# A nanobody against a cyanobacterial helix-turn-helix protein

The surface that the starting nanobody covered was mostly helical, a patch of hydrophobic side chains edged with serine, threonine and arginine. It belonged to a helix-turn-helix domain protein from Cyanophyceae. Every structure and effect described here came from comparing computed models, and none was measured.

Target sequence: MMSSVTDSNSSSIKQRFGKAVRRRRRELDLSQEYLAELAGLHRTYISNLERGMINPTLENMERLAQGLEISLTRLFVEYGVEGEDK

Starting binder: QVQLVESGGGLVQAGASLRLSCAASGSIDDSGINIFGWYRQAPGKQRELVAAIIDQWGLANYADSVKGRFTISRDRAKNMVYLQMNSLKPEDTAVYYCNFLEFSDSGVRESWGQGTQVTVSS

Folding the sequences together gives this model.
Amino acid sequence: MMSSVTDSNSSSIKQRFGKAVRRRRRELDLSQEYLAELAGLHRTYISNLERGMINPTLENMERLAQGLEISLTRLFVEYGVEGEDK
Amino acid sequence: QVQLVESGGGLVQAGASLRLSCAASGSIDDSGINIFGWYRQAPGKQRELVAAIIDQWGLANYADSVKGRFTISRDRAKNMVYLQMNSLKPEDTAVYYCNFLEFSDSGVRESWGQGTQVTVSS
Repeated sequence: MMSSVTDSNSSSIKQRFGKAVRRRRRELDLSQEYLAELAGLHRTYISNLERGMINPTLENMERLAQGLEISLTRLFVEYGVEGEDK
Repeated sequence: QVQLVESGGGLVQAGASLRLSCAASGSIDDSGINIFGWYRQAPGKQRELVAAIIDQWGLANYADSVKGRFTISRDRAKNMVYLQMNSLKPEDTAVYYCNFLEFSDSGVRESWGQGTQVTVSS
């Protein structure tokens, strides 16, 4: 459904990455606070990143992927394409 | 739009090696994240990721079943993606598909090749 709307372009790459992180985190039933602890980042960073407000460094993307028990490549492939969260 | 054409499939004996090639053509947006991948689908099974590489950083990932035996590589100058498959097993028999996934501010685009058959006899 959502794949048909390329013209509106409301989702930036930051927003898509943030949604991928949120989807995987929720699938694992982790709080934002616990993911922050696992990744060595602040909880506020996780919250803003999931909302698409952060342009993360490569290093921080790797930290997030490790905390989510998934490779960065798989995070993009398996969670970055999906449409919206419910 | 990116077009993908696979080649290099065939019938080989268990233990042999085979290299799959994927020729990419068309416009690629380098401003985001681009991922080339190899997937496979055996009869009666779901298509599964075999290997993927993030073009910008050269970061590769592999399915557990192929780690240590398969290597994905990228030749940006020739716009090619390869899958080197060593120590092939009958369980590797499948149609192999090249995939391209482009994440940019304009959205997500996905392209698939037509597939190439790999058959590994015991």

Residues are numbered sequentially along each chain, not by an antibody scheme. In the binder's first recognition loop, CDR1, Ile33 and Ile35 lay against target Phe76. In CDR2, Ile54 met target Thr73, while Trp57 covered target Leu58 and Met61. In CDR3, Phe103 sat among target Ile13, Phe76, Gly80 and Val81. Each mutant was made from the running best, initially this design.

## CDR2 beside target Ser71, and CDR3 beside target Ile13

The first mutant combined asparagine 61 to threonine, aspartate 105 to glutamate, valine 108 to alanine and glutamate 110 to lysine, and was predicted to bind more tightly than the start. Thr61 kept the hydrogen bond to target Ser71 but rested against target Arg74 instead of bonding to it, a role that passed to the backbone of binder Tyr62. Glu105 gave up a bond to the backbone of target Ile13, Ala108 stayed against target Arg16, and Lys110 brushed the target's tail. No swap could be credited alone, and all four were carried forward.

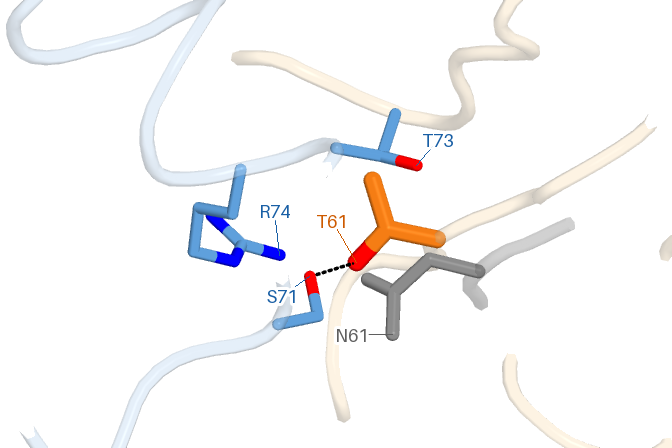
Asparagine 61 to threonine beside target Ser71, Thr73 and Arg74, with the old side chain gray, the new one orange and the target's residues blue. Dashes in these pictures mark polar contacts in a single prediction; the description keeps to bonds found in a majority of the models.

With serine 104 to glutamate, the binder was expected to hold the target less firmly. Both side chains only grazed target Ser11 and Ile13, so the contacts did not explain the loss. The running best kept its serine.

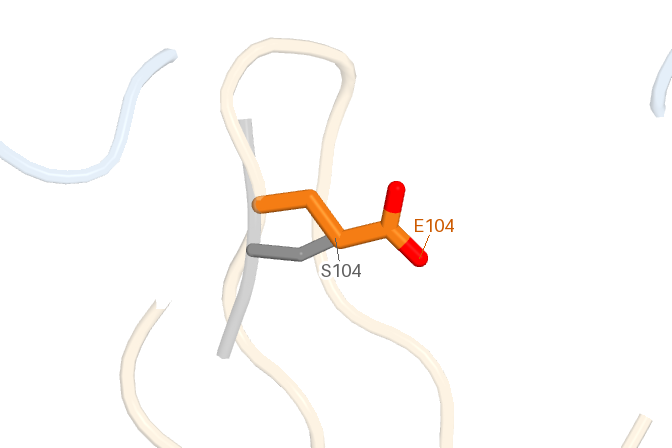
Serine 104 to glutamate, with no target residue close enough to be drawn.

The phenylalanine 103 to arginine mutant was predicted to bind far less avidly and was dropped. The ring had touched target Ile13, Arg16, Phe76, Gly80 and Val81, whereas the mutant could not be placed reliably. A positive charge probably suited neither these hydrophobic neighbors nor the target's arginine.

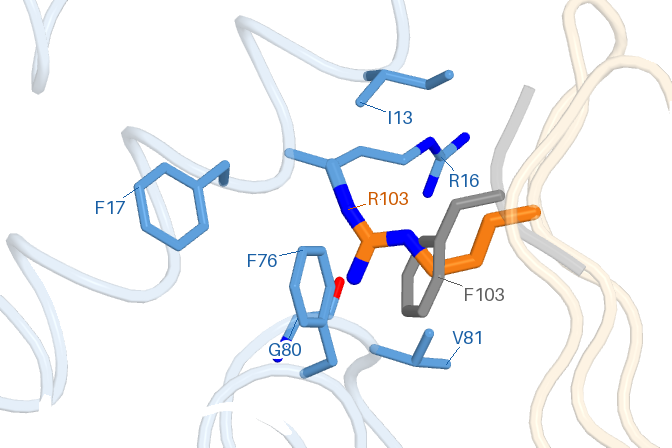
Phenylalanine 103 to arginine among target Ile13, Arg16, Phe76 and Val81.

Grafting glycine 32 to alanine, leucine 59 to isoleucine, serine 104 to glutamate and serine 106 to tyrosine onto the running best greatly improved its modelled grip. The binder shifted, and Tyr106 lay along target Ser10, Ser11 and Ser12, a stretch that serine had hardly reached. Glu104 gained a backbone hydrogen bond to target Arg16, and Glu105 paired backbone to backbone with target Ile13. Binder Leu101 and Phe103 now met target Glu82. Ile59 preserved a backbone bond to target Thr73, while Ala32 made no lasting contact.

Glu104, unfavorable alone, was thus accommodated in this company, although its own contribution was unknown. This mutant became the running best.

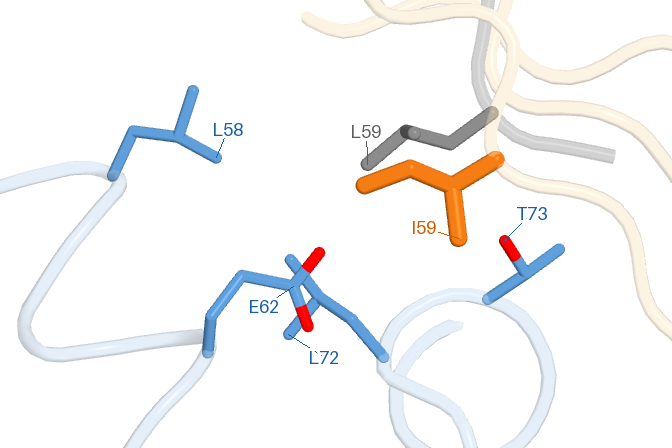
Leucine 59 to isoleucine near target Leu58, Glu62, Leu72 and Thr73.

When the binder took on threonine 61 to arginine, the computed result was a large loss of binding. Threonine had bonded to target Ser71 while tucked against Thr73 and Arg74, and with arginine no dependable complex emerged. A site that had housed asparagine and threonine was probably ill suited to a long cation beside target Arg74. Threonine stayed.

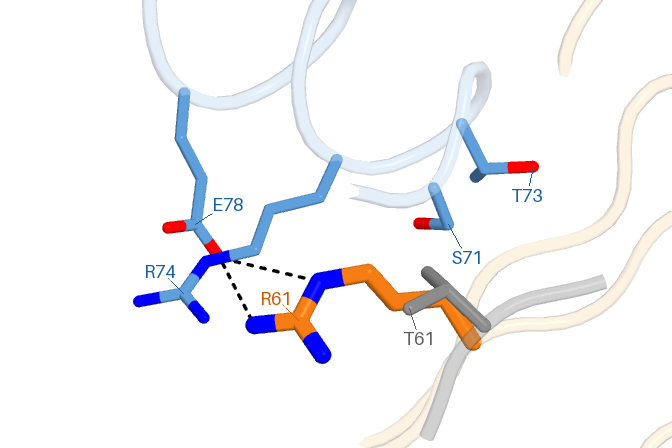
Threonine 61 to arginine beside target Ser71, Thr73, Arg74 and Glu78.

## The target's serine stretch and Arg16

A mutant carrying isoleucine 59 to leucine, glutamate 104 to serine, glutamate 105 to aspartate and tyrosine 106 to serine was predicted to be far looser than the running best and was discarded. Ser106 let go of the target's serine stretch, and binder positions 104 and 105 lost their backbone bonds to target Arg16. Binder Ile33 and Phe103 returned to target Ile13 as CDR3 lost packing against target Glu82. This resembled the earlier arrangement, suggesting that the shifted seating of CDR3 mattered.

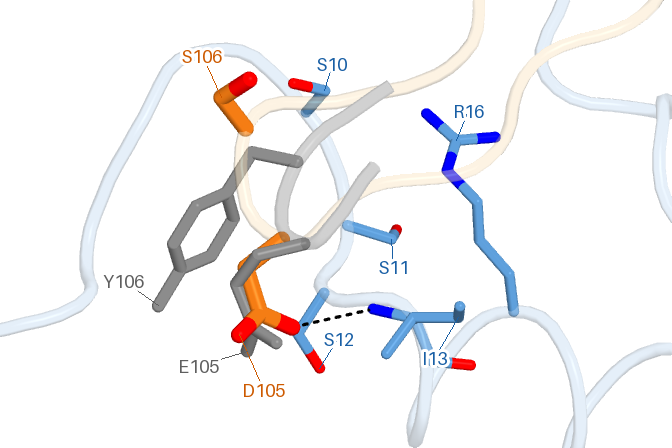
Glutamate 105 to aspartate and tyrosine 106 to serine beside target Ser10 to Ile13 and Arg16.

With threonine 61 to asparagine, glutamate 105 to proline, tyrosine 106 to serine and lysine 110 to glutamate, the binder was expected to hold the target much less firmly. It found no convincing position and was set aside. Proline lacks the amide hydrogen that backbone pairing with target Ile13 may have required. Glutamate at 110 also reversed the charge of a lysine that by now formed salt bridges with target Glu82 and Asp85. Any of the swaps could have contributed.

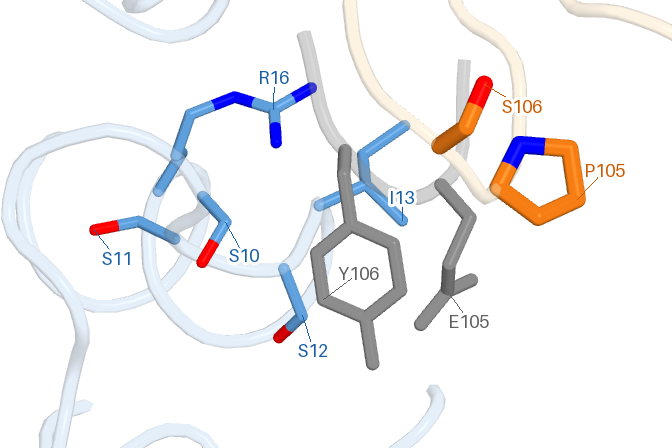
Tyrosine 106 to serine and glutamate 105 to proline, laid onto the earlier design's pose beside target Ser10 to Ile13 and Arg16.

The mutant with isoleucine 33 to valine, alanine 52 to leucine, glutamate 104 to aspartate and glycine 107 to leucine was computed to bind far less avidly and was not kept. Its placement was uncertain, leaving only the old contacts as clues. Gly107 and Glu104 had both made backbone bonds to target Arg16, and leucine may have hindered a turn that glycine allowed. The added bulk at binder position 52, near target Thr73, was another possible cause.

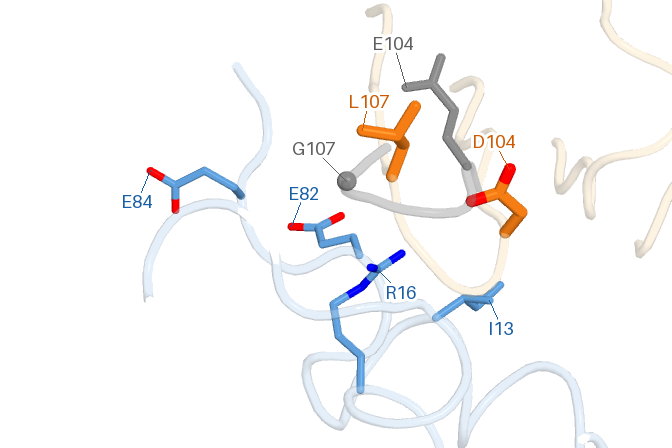
Glycine 107 to leucine and glutamate 104 to aspartate, laid onto the earlier design's pose near target Ile13, Arg16, Glu82 and Glu84.

## From target Thr73 across to Glu82

Introducing isoleucine 33 to threonine, isoleucine 53 to valine, isoleucine 59 to leucine and lysine 110 to arginine greatly loosened the predicted grip. The more polar Thr33 lost hold of target Phe76, and Arg110, despite its charge, did not reproduce the salt bridges to target Glu82 and Asp85. Binder positions 53 and 59 kept their contacts with target Thr73, making them less obvious causes. The running best stood.

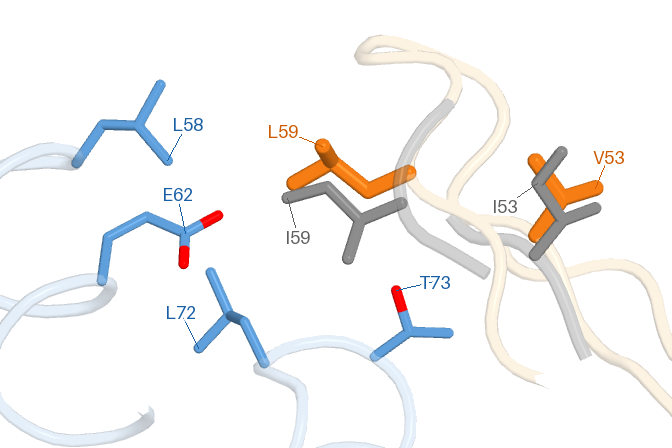
Isoleucine 59 to leucine and isoleucine 53 to valine near target Leu58, Glu62, Leu72 and Thr73.

When the binder took on leucine 101 to isoleucine, the result was an improvement in predicted binding. Leucine had pressed against target Glu82, whereas isoleucine only skimmed it and Val77, so local contacts did not explain the gain. Elsewhere binder Ile59 reached target Glu62, perhaps through a small resettling of the interface. This mutant became the running best.

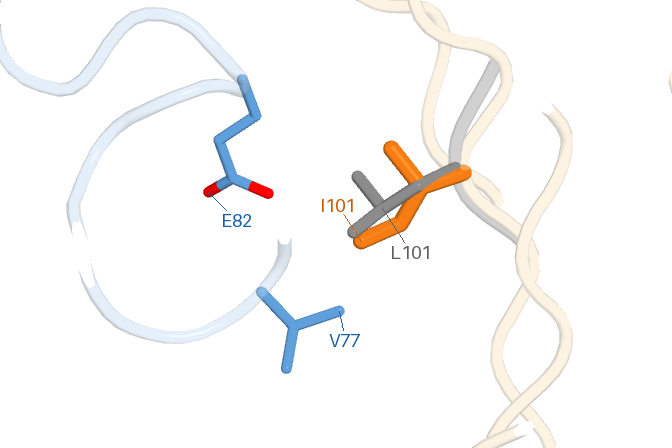
Leucine 101 to isoleucine beside target Val77 and Glu82.

The combination of isoleucine 54 to threonine, alanine 60 to isoleucine, glutamate 105 to leucine and tyrosine 106 to arginine was modelled as far looser and was dropped. Thr54 kept target Thr73 but lost Leu72. Arg106 offered a hydrogen bond to the backbone of target Ser10 in place of tyrosine's broad cover of the serines. Leu105 retained the backbone bonds and Ile60 stayed peripheral, so lost packing at binder positions 54 and 106 was a plausible cause.

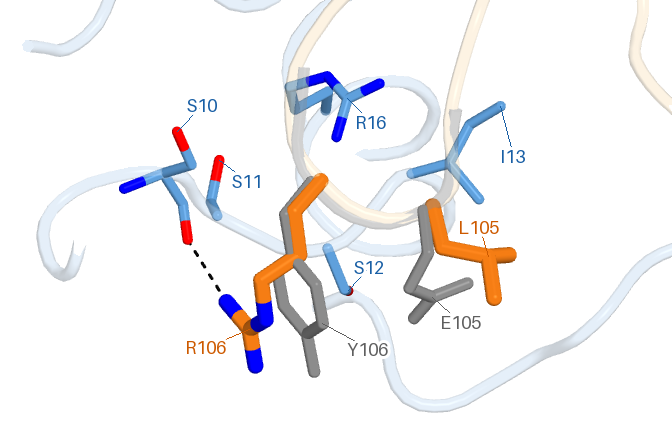
Tyrosine 106 to arginine and glutamate 105 to leucine beside target Ser10 to Ile13 and Arg16.

With isoleucine 59 to valine, threonine 61 to asparagine, phenylalanine 103 to lysine and tyrosine 106 to arginine, the binder was predicted to hold on much less firmly. No reliable complex was obtained, and the swaps were discarded. Lysine removed the ring that had lain against target Phe76, Val81 and Glu82, echoing the earlier arginine at binder position 103, though here the effect was not isolated.

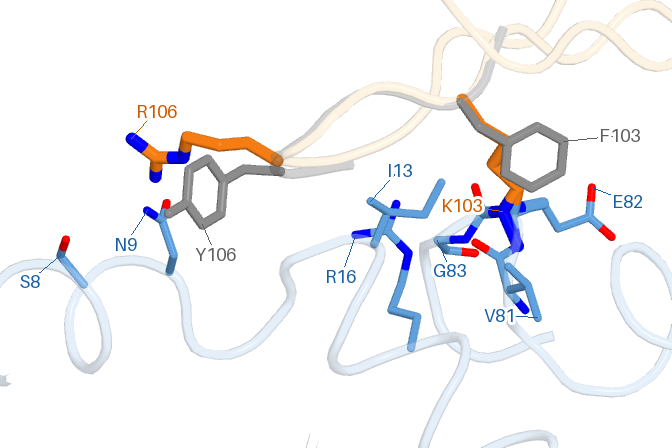
Phenylalanine 103 to lysine and tyrosine 106 to arginine near target Ser8, Asn9, Ile13, Arg16, Val81 and Glu82.

The mutant with threonine 61 to asparagine, glutamate 104 to serine, glutamate 105 to aspartate and lysine 110 to glutamate was expected to bind far less avidly and was not retained. Each swap restored a starting residue, yet the binder could no longer be positioned with confidence. Residues that suited the original arrangement may have conflicted with the shifted one, notably Glu110 where lysine had paired with target Glu82.

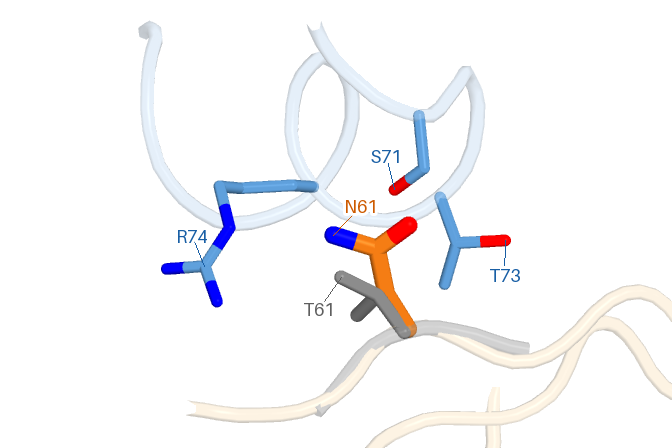
Threonine 61 to asparagine, laid onto the earlier design's pose beside target Ser71, Thr73 and Arg74.

## The hydrophobic patch around target Phe76

Grafting isoleucine 101 to lysine, phenylalanine 103 to tyrosine, glutamate 104 to leucine and glutamate 105 to glutamine onto the running best left its computed grip about the same. Lys101 formed a salt bridge with target Glu82, and Tyr103 kept the ring's contacts while bonding to the backbone of target Phe76. Against this, binder Ile59 and Lys110 lost packing on target Glu62 and Glu82, respectively. Leu104 and Gln105 preserved the backbone bonds, suggesting that glutamate's charge was dispensable at both positions. The swaps were not adopted.

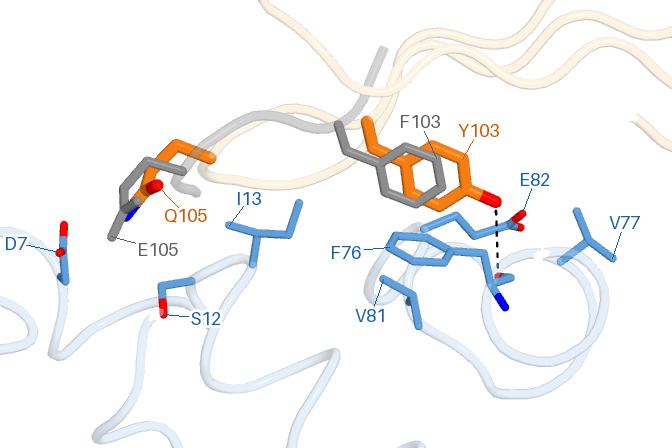
Phenylalanine 103 to tyrosine and glutamate 105 to glutamine near target Ile13, Phe76, Val81 and Glu82.

When the binder took on isoleucine 54 to valine, the result was a large loss of predicted binding. Isoleucine had rested against target Leu72 and Thr73, while valine, one carbon smaller, only grazed Thr73. Threonine at this position had also lost target Leu72, so the site appeared to need isoleucine's hydrophobic reach. Ile54 stayed.

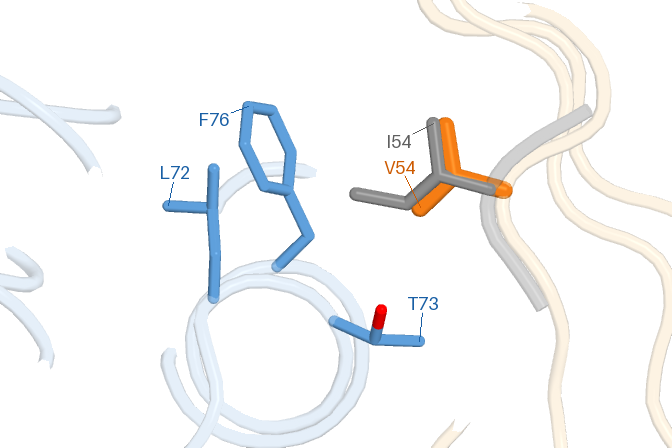
Isoleucine 54 to valine beside target Leu72, Thr73 and Phe76.

A mutant joining isoleucine 33 to leucine, isoleucine 59 to valine, phenylalanine 103 to tyrosine and lysine 110 to arginine was predicted to be far looser and was set aside. Leu33 still met target Phe76, and Tyr103 behaved as it had before. However, Val59 fell short of target Glu62, and Arg110 again failed to form the salt bridge with target Glu82. These were the likelier causes, although neither was tested alone.

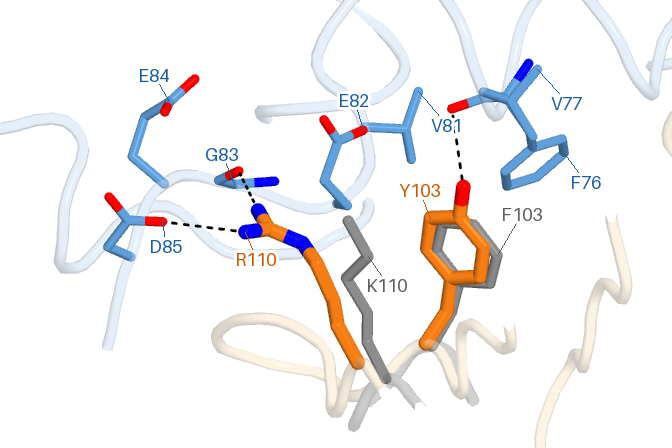
Phenylalanine 103 to tyrosine and lysine 110 to arginine near target Phe76, Val81, Glu82 and Asp85.

With isoleucine 35 to valine, phenylalanine 103 to isoleucine, tyrosine 106 to phenylalanine and glycine 107 to alanine, the modelled binder held the target much less firmly. Val35 lost target Thr73 and Phe76, and Ile103 exchanged target Val81 for Ile13. Phe106 covered only Ser12 of the target's serine stretch, and Ala107 lost the backbone bond to target Arg16. New contacts from binder Ile54 and Trp57 to target Phe76 apparently did not compensate, and the mutant was dropped.

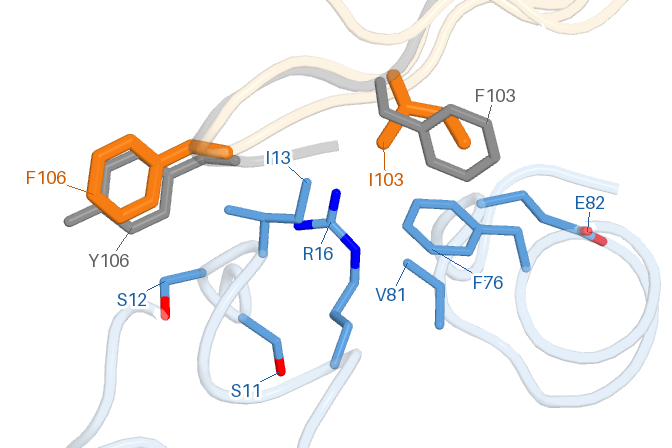
Tyrosine 106 to phenylalanine and phenylalanine 103 to isoleucine near target Ser11, Ser12, Ile13, Phe76 and Glu82.

The mutant with isoleucine 33 to valine, alanine 52 to threonine, phenylalanine 103 to serine and glutamate 104 to glutamine was computed to bind far less avidly and was discarded. Ser103 bonded to the backbone of target Glu82 but no longer reached Phe76 or Val81, and binder Ile35 and Ile59 lost their contacts with target Thr73. The other swapped positions kept their partners, which pointed tentatively to the missing ring.

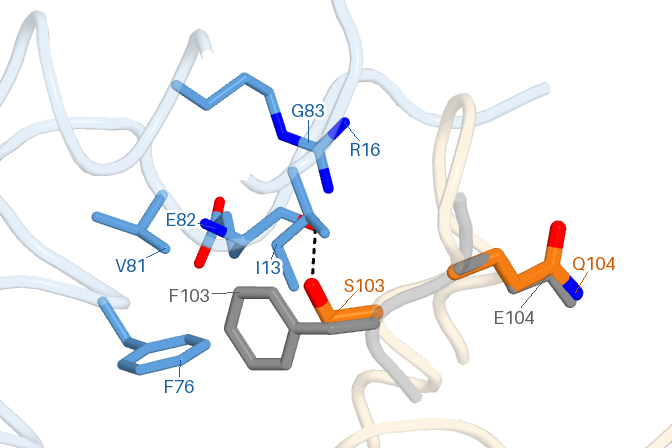
Phenylalanine 103 to serine and glutamate 104 to glutamine near target Arg16, Phe76, Val81 and Glu82.

## The whole interface

The best design overall was the running best established by leucine 101 to isoleucine. It differed from the start by Ala32, Ile59, Thr61, Ile101, Glu104, Glu105, Tyr106, Ala108 and Lys110. Its interface was modelled with confidence, and its predicted binding was far better than the start's.

Final binder: QVQLVESGGGLVQAGASLRLSCAASGSIDDSAINIFGWYRQAPGKQRELVAAIIDQWGIATYADSVKGRFTISRDRAKNMVYLQMNSLKPEDTAVYYCNFIEFEEYGARKSWGQGTQVTVSS

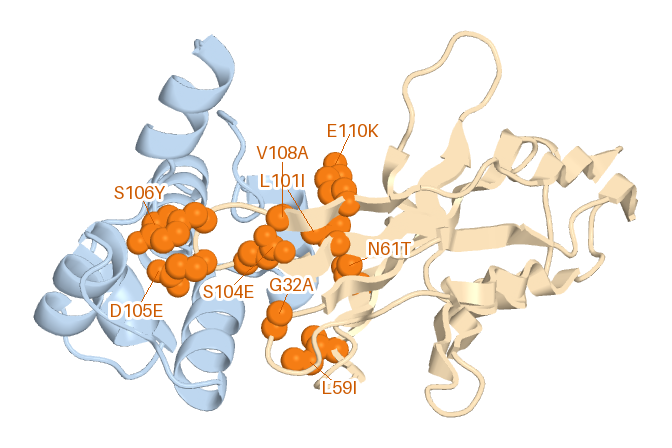
The final complex, with the target pale blue, the binder pale orange and the side chains that differ from the start as orange spheres.

The predictions favored a binder that covered the target's hydrophobic patch fully. This meant isoleucine at binder position 54 against target Leu72, and an aromatic ring at 103 against target Phe76 and Val81, both supported by single swaps. Binder Ile33, Ile35 and Ile59 were varied only in combinations, and Trp57 was never varied. Beside target Ser71, the models preferred a small hydrogen-bonding residue such as Thr61.

In CDR3, they favored a backbone able to bond with target Ile13 and Arg16, with glycine at 107 and some freedom of side chain at 104 and 105. Combined swaps also supported Tyr106 along the target's serines and Lys110 opposite target Glu82, while a single swap preferred isoleucine to leucine at 101. The predictions argued against arginine at binder positions 61 and 103, against shortening the hydrophobic contacts, and against assuming that a similar residue, such as valine for isoleucine, would serve equally well.